Biochemist: What surface does this 65-residue minibinder cover on its target, a Serratia death-on-curing family toxin from a type II toxin-antitoxin system?

Target: MIFLTAEDIAEFNAEIVPHGRQDGSKVEAVANRVLNAYHYENVTDVYRLAALYLIAISHGHIFLDGNKRTAFQSMALFLGINGIALREDAELG

Starting binder: LSEEEEKRIEKEVDEFVKEWRKILEEEFKGLKKKDKKEYEEIMENLLKEIREVKYEFLVEEVLNN

A model of the two together, with the target as the first chain:
Amino acid sequence: MIFLTAEDIAEFNAEIVPHGRQDGSKVEAVANRVLNAYHYENVTDVYRLAALYLIAISHGHIFLDGNKRTAFQSMALFLGINGIALREDAELG
Amino acid sequence: LSEEEEKRIEKEVDEFVKEWRKILEEEFKGLKKKDKKEYEEIMENLLKEIREVKYEFLVEEVLNN
């Protein structure tokens, strides 16, 4: 199981909201919450882990702006790097 | 959890899931075109977990005040 870093999540939001300020501790808390669910709560279902990224980011309002879009991109990346590709890259085609 | 709080949470979860269903349907329409059965299976599993996780987050908020 491959997980996102706080940096991965923050980079999605920075791309969506250039020059936006970010709270690094809130982003780190999201990354850690997913890891803790996997390691300590025995959450091993890939769809449930993906949903954790989505809700922790979008519900928590961890960014000033772009929370919904960032939540989607983080979830989609997580699914993709763990073998569930739901999007084709538009630049390929 | 009181009955009233539970009803409010369920309504909020329904609205959250409905909104995200629309977003996911639009974003993943390419997969639907290529493999409708796989798309439907993935969407069903993902939306089920989205509903459950959102419910848990809202319950935690109520219990933690």
């Amino acid at each position: 199981m491959i997980f996102l870093t706080a940096e991965d999540i923050a980079e999605f939001n920075a791309e969506i909201v250039p020059h936006g300020r970010q709270d690094g501790s809130k982003v780190e808390a999201v990354a850690n919450r997913v890891l803790n669910a996997y390691h300590y709560e025995n959450v091993t279902d890939v769809y449930r882990l993906a949903a954790l990224y989505l809700i922790a980011i979008s519900h928590g309002h961890i960014f000033l702006d772009g929370n919904k879009r960032t939540a989607f991109q983080s979830m989609a990346l997580f699914l993709g790097i763990n073998g569930i590709a739901l999007r084709e890259d538009a630049e390929l085609g | 959890l009181s009955e009233e709080e539970e009803k409010r949470i369920e309504k909020e979860v329904d609205e959250f899931v409905k909104e995200w269903r629309k977003i996911l349907e639009e974003e993943f329409k390419g997969l639907k075109k290529k493999d409708k059965k796989e798309y439907e299976e993935i969407m069903e599993n993902l939306l089920k977990e989205i509903r459950e996780v959102k419910y848990e987050f809202l319950v935690e908020e109520v219990l933690n005040n």

Structural biologist: Its two helices cover a mostly helical, hydrophobic patch including target Y47, I55, F72 and L86, bordered by R33, R48, H59, K68 and R87. All structures and outcomes here are computed, not measured. Each step changes the incumbent, the best binder so far, and only improvements carry forward.

Biochemist: How is binding affected by K33E and E41R?

Structural biologist: Negatively, by prediction. Binder position 33 makes no steady contact either way. R41 gains a hydrogen bond to target Y47, while binder W20 gains target A71 and binder I23 loses target K68. These shifts don't clearly explain the decline.

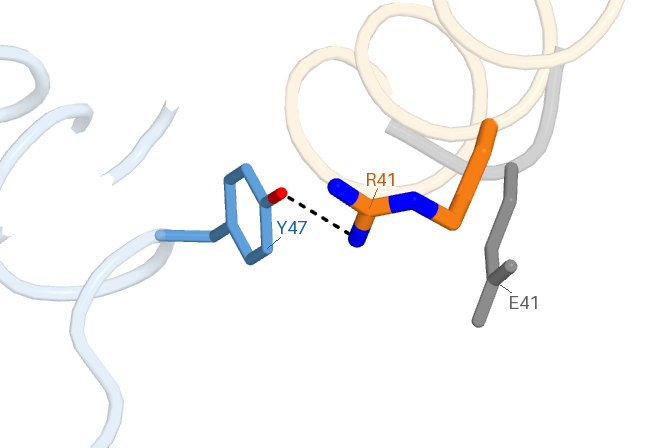
E41R beside target Y47, with the old side chain gray, the new orange and target residues blue. These views use one predicted model apiece and draw its polar contacts as dashes; a bond that most other predictions lack is treated as absent in the text.

Biochemist: Could K34T and I42M cost the binder some grip?

Structural biologist: Yes, the predicted grip loosens sharply, and the binder cannot be placed reliably. I42 sat against target Y47, I84 and L86, whereas K34 had no steady partner, so I suspect position 42.

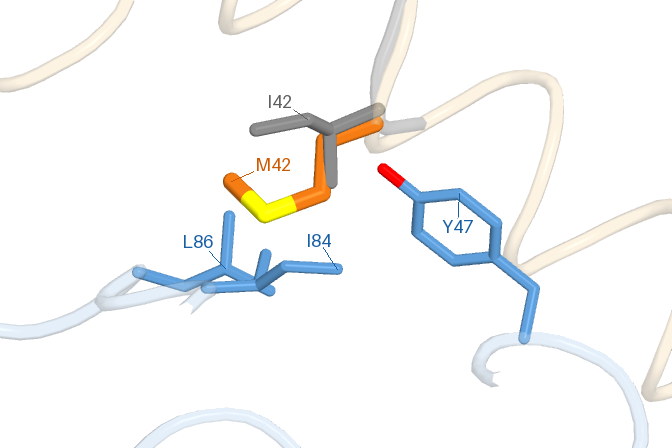
I42M, overlaid on the earlier pose, with target Y47, I84 and L86.

Biochemist: How do F57L and E61V compare with the incumbent?

Structural biologist: They probably match it, so neither stays. Binder L57 keeps target H59 but gives up R33, L52, I55 and A56, and binder positions 54 and 61 lose their hydrogen bonds to H59. Why this costs so little is unclear.

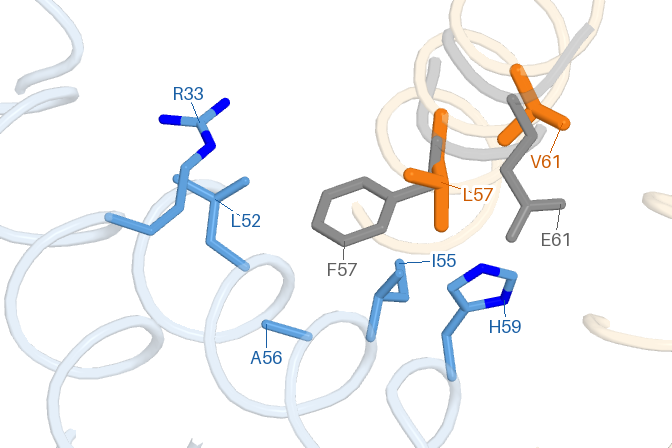
F57L and E61V with target R33, L52, I55, A56 and H59.

Biochemist: Do F28M and E56G sacrifice binding strength?

Structural biologist: Yes, a large loss is predicted, with no dependable placement. F28 lay against target F72, L86 and R87, and E56 formed a salt bridge with target R48. Glycine removes that charge and may destabilize the second helix.

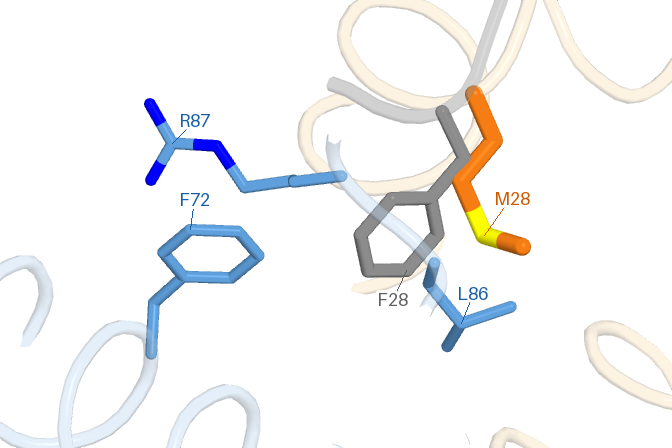
F28M, overlaid on the earlier pose, with target F72, L86 and R87.

Biochemist: What do E6R and E49M do to binding?

Structural biologist: They improve predicted binding, giving a new incumbent. M49 still rests on target Y47 and R48. It forfeits a salt bridge to R48 but removes a negative charge near target D45, plausibly relieving repulsion. Binder position 6 has no steady contact, though its contribution isn't separated.

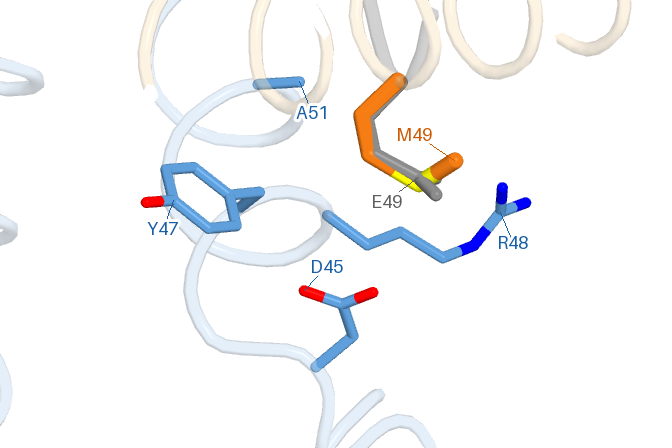
E49M with target D45, Y47, R48 and A51.

Biochemist: Could F28M and M43H loosen the grip?

Structural biologist: No, the modelled grip tightens, and both stay. M28 keeps target L86 but leaves F72, binder I42 loses L86, and position 43 remains without a steady partner. The contacts don't explain the gain, but tolerance of M28 here points toward E56G in the earlier collapse.

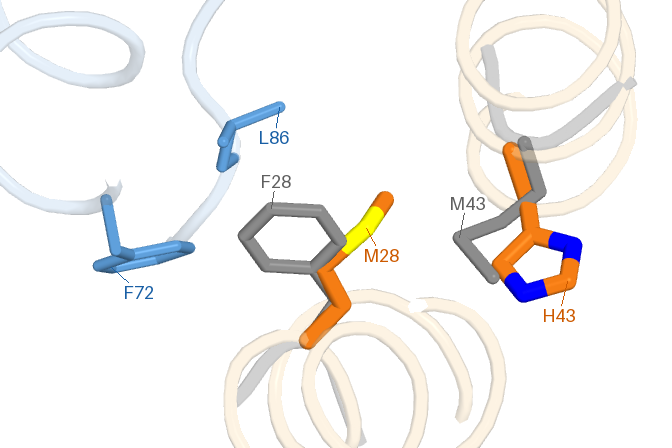
F28M and M43H with target F72 and L86.

Biochemist: Evaluate E19D and F57E against the incumbent.

Structural biologist: They probably underperform it. The shorter D19 loses the salt bridge to target K68. E57 only grazes target I55 and H59, bringing charge where a ring covered hydrophobic surface. Binder E60 and E61 also lose their links to target R33 and H59.

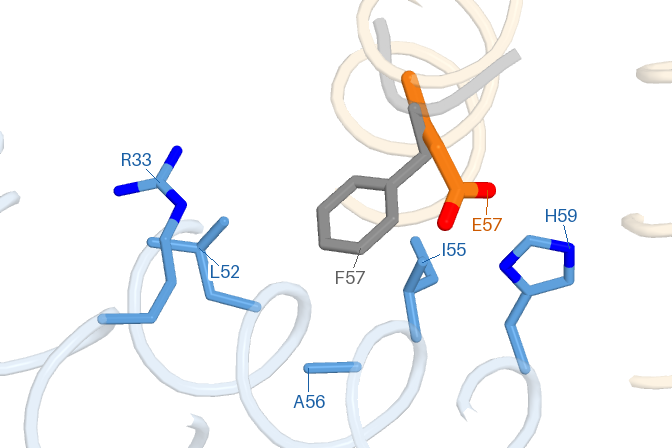
F57E with target R33, L52, I55, A56 and H59.

Biochemist: Is strength sacrificed with E27K and L46F?

Structural biologist: Yes, predicted strength falls. K27 still touches target F72, but reversing the charge ends the salt bridge to R87. F46 trades target L79 for A50 and A51, while binder I50 loses A51, which suggests crowding.

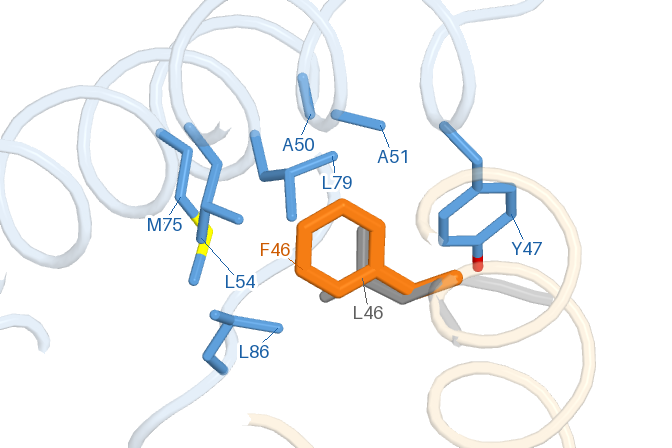
L46F with target Y47, A50, A51, M75 and L79.

Biochemist: How does binding respond to I23A and E52D?

Structural biologist: Negatively, in the prediction. Binder position 23 shifts from target K68 to F72, and binder E27 gains target L86 as L31 loses it. D52 keeps its charge but seems too short to bridge to target R48.

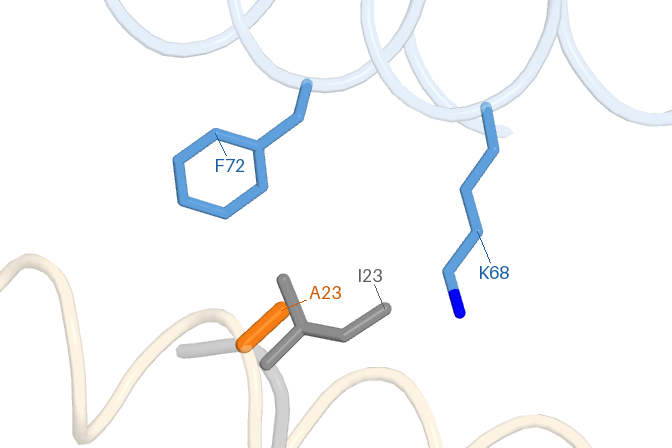
I23A with target K68 and F72.

Biochemist: Could E52D with E61K cost some grip?

Structural biologist: Yes, the computed grip loosens. Again D52 scarcely reaches target R48, and K61 drops the hydrogen bond to target H59. Both declines with D52 suggest that length matters, though neither isolates it.

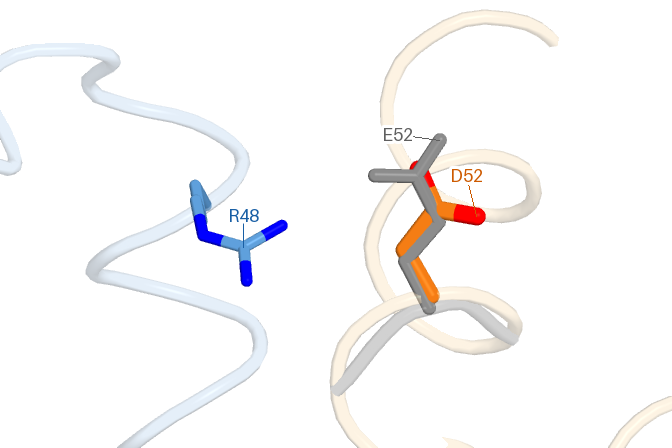
E52D with target R48.

Biochemist: How do L46V and E60Q measure up?

Structural biologist: They probably equal the incumbent, which stays. V46 retains target Y47 and M75 without L79, and Q60 loses the salt bridge to target R33. Those lost contacts appear dispensable here.

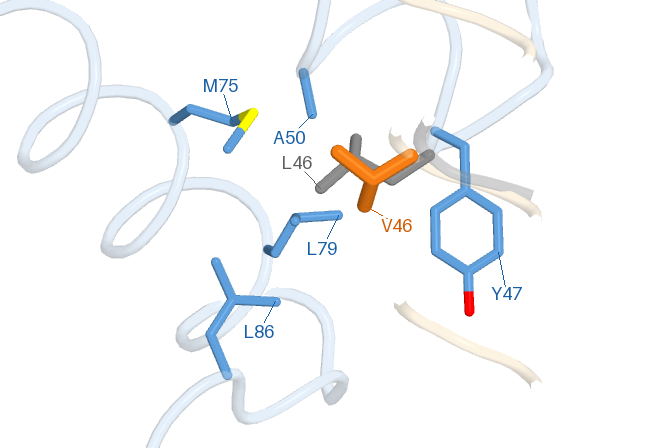
L46V with target Y47, M75 and L79.

Biochemist: Do L31M and E60D give up strength?

Structural biologist: Yes, weaker binding is expected. M31 touches target L86 as leucine did, binder L46 gains that contact too, and D60 loses target R33. Since Q60 lost the same bridge without evident harm, that loss alone is a poor explanation.

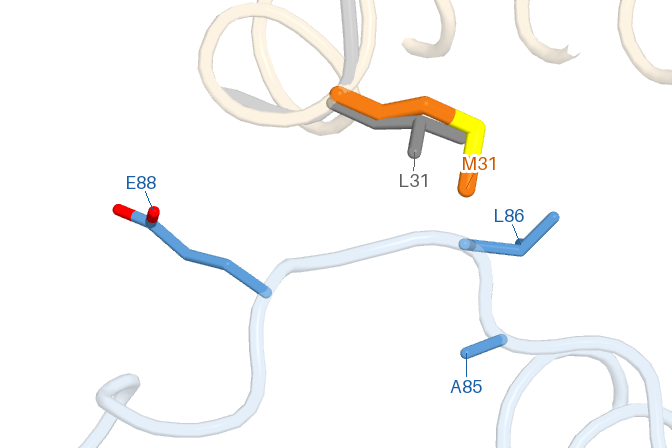
L31M with target A85, L86 and E88.

Biochemist: How is binding affected by E27Q and K54L?

Structural biologist: Positively, by prediction, and both carry forward. Q27 stays on target F72 and replaces its salt bridge to R87 with a hydrogen bond. Binder L54 lies against target I55 and H59, giving up lysine's hydrogen bond, while binder F57 leaves H59. Leucine may suit this partly hydrophobic surface, but the credit belongs to the pair.

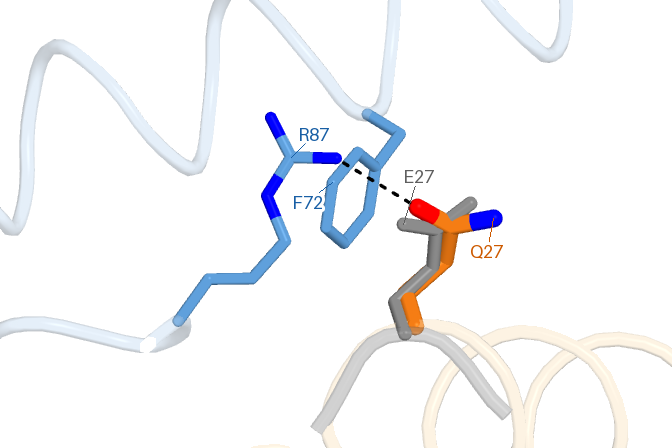
E27Q with target F72 and R87.

Biochemist: Might L46V and F57M weaken the hold?

Structural biologist: No, the predicted hold stays about the same, and the incumbent remains. V46 again loses target L79, while M57 keeps target I55 but loses L52 and A56. New contacts from binder E12 and F16 to target H59 may compensate.

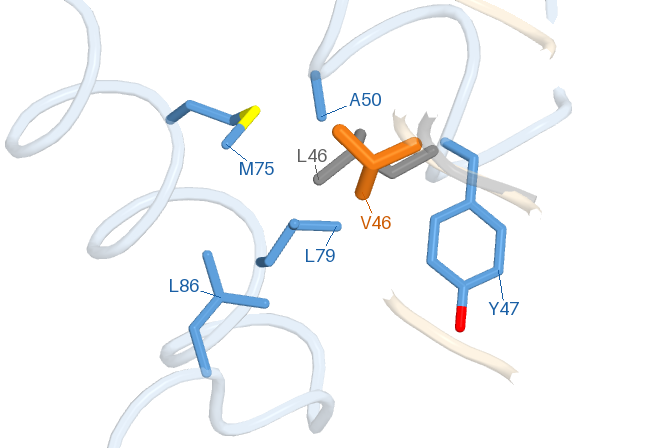
L46V with target Y47, M75 and L79.

Biochemist: Weigh M28Y and L58Y against the incumbent.

Structural biologist: They probably fall far below it. Y58 gains a hydrogen bond to target H59, which leucine only brushed. However, binder positions 28 and 31 lose target L86, and binder L24 loses target F72. Tyrosine at 28 may unseat that part of the first helix.

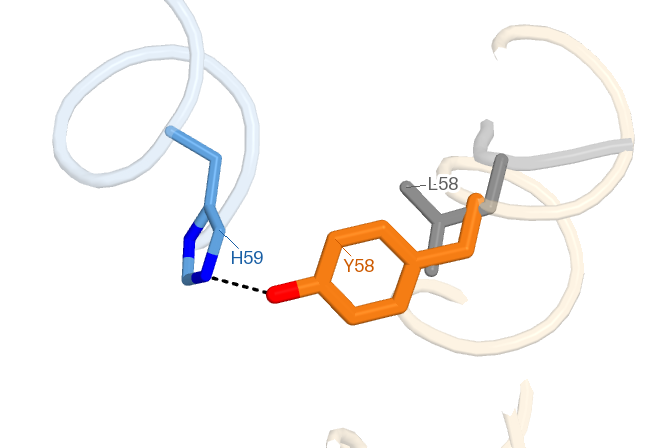
L58Y with target H59.

Biochemist: Do E19D and E61Y sacrifice strength?

Structural biologist: Yes, modelled strength drops. D19 again cannot sustain the bridge to target K68, and Y61 loses the hydrogen bond to target H59. V61 lost that bond in a neutral step, so I suspect the shortened acid.

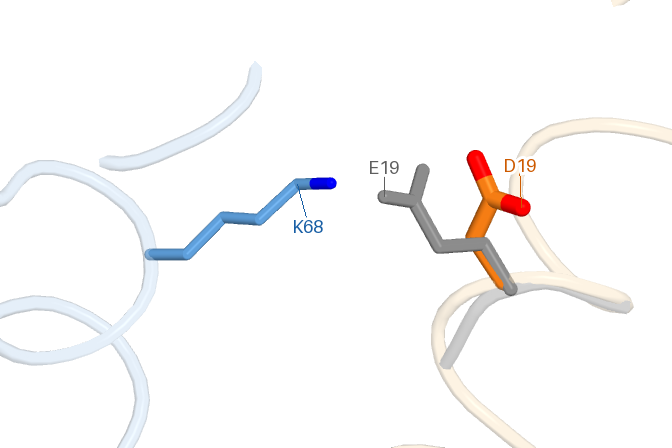
E19D with target K68.

Biochemist: What happens to binding with L46F and V53L?

Structural biologist: It is predicted to suffer greatly. F46 leaves target L79 for A50, A51 and L54, and binder I50 loses target L54. Binder L53 loses target R48. Enlarging both side chains may overfill the center of the interface.

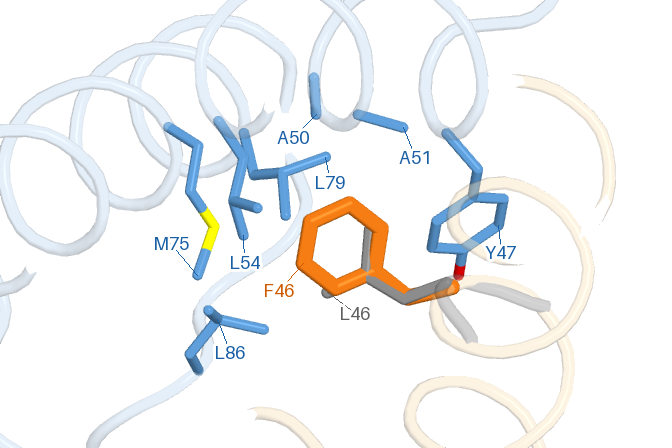
L46F with target Y47, A50, A51, L54, M75 and L79.

Biochemist: Which design comes out best?

Structural biologist: The one carrying E6R, E27Q, M28 from F28M, M43H, E49M and K54L. It is predicted to bind far better than the start, with a confidently modelled interface.

Final binder: LSEEERKRIEKEVDEFVKEWRKILEEQMKGLKKKDKKEYEEIHENLLKMIREVLYEFLVEEVLNN

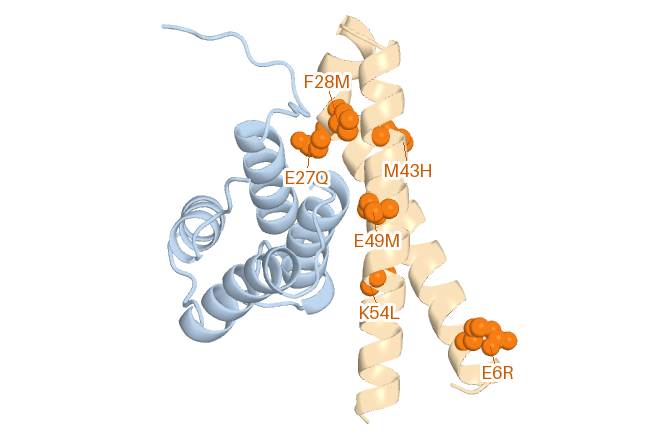
The final complex, target pale blue and binder pale orange, with side chains that differ from the start as orange spheres.

Biochemist: So what does this target want from a binder?

Structural biologist: The predictions favor a closely fitted hydrophobic center. Binder W20 and L24 cover target F72, while binder M28 and L31 cover target L86. On the second helix, I42, L46 and M49 meet target Y47, and binder I50, V53, L54 and F57 follow the target helix around A51 and I55.

At the rim, they favor glutamate's reach at binder 19 for target K68, and at 52 and 56 for target R48. They also favor a hydrogen-bond acceptor at 27 for target R87 and an uncharged residue at 49 near target D45. Binder positions 57, 60 and 61 tolerate some substitutions.

Because the changes come in pairs, individual preferences are inferences. Still, the predictions argue against aromatic bulk at binder 46, aspartate at 19 or 52, lysine at 27, tyrosine at 28, methionine at 42, glycine at 56 and negative charge at 57.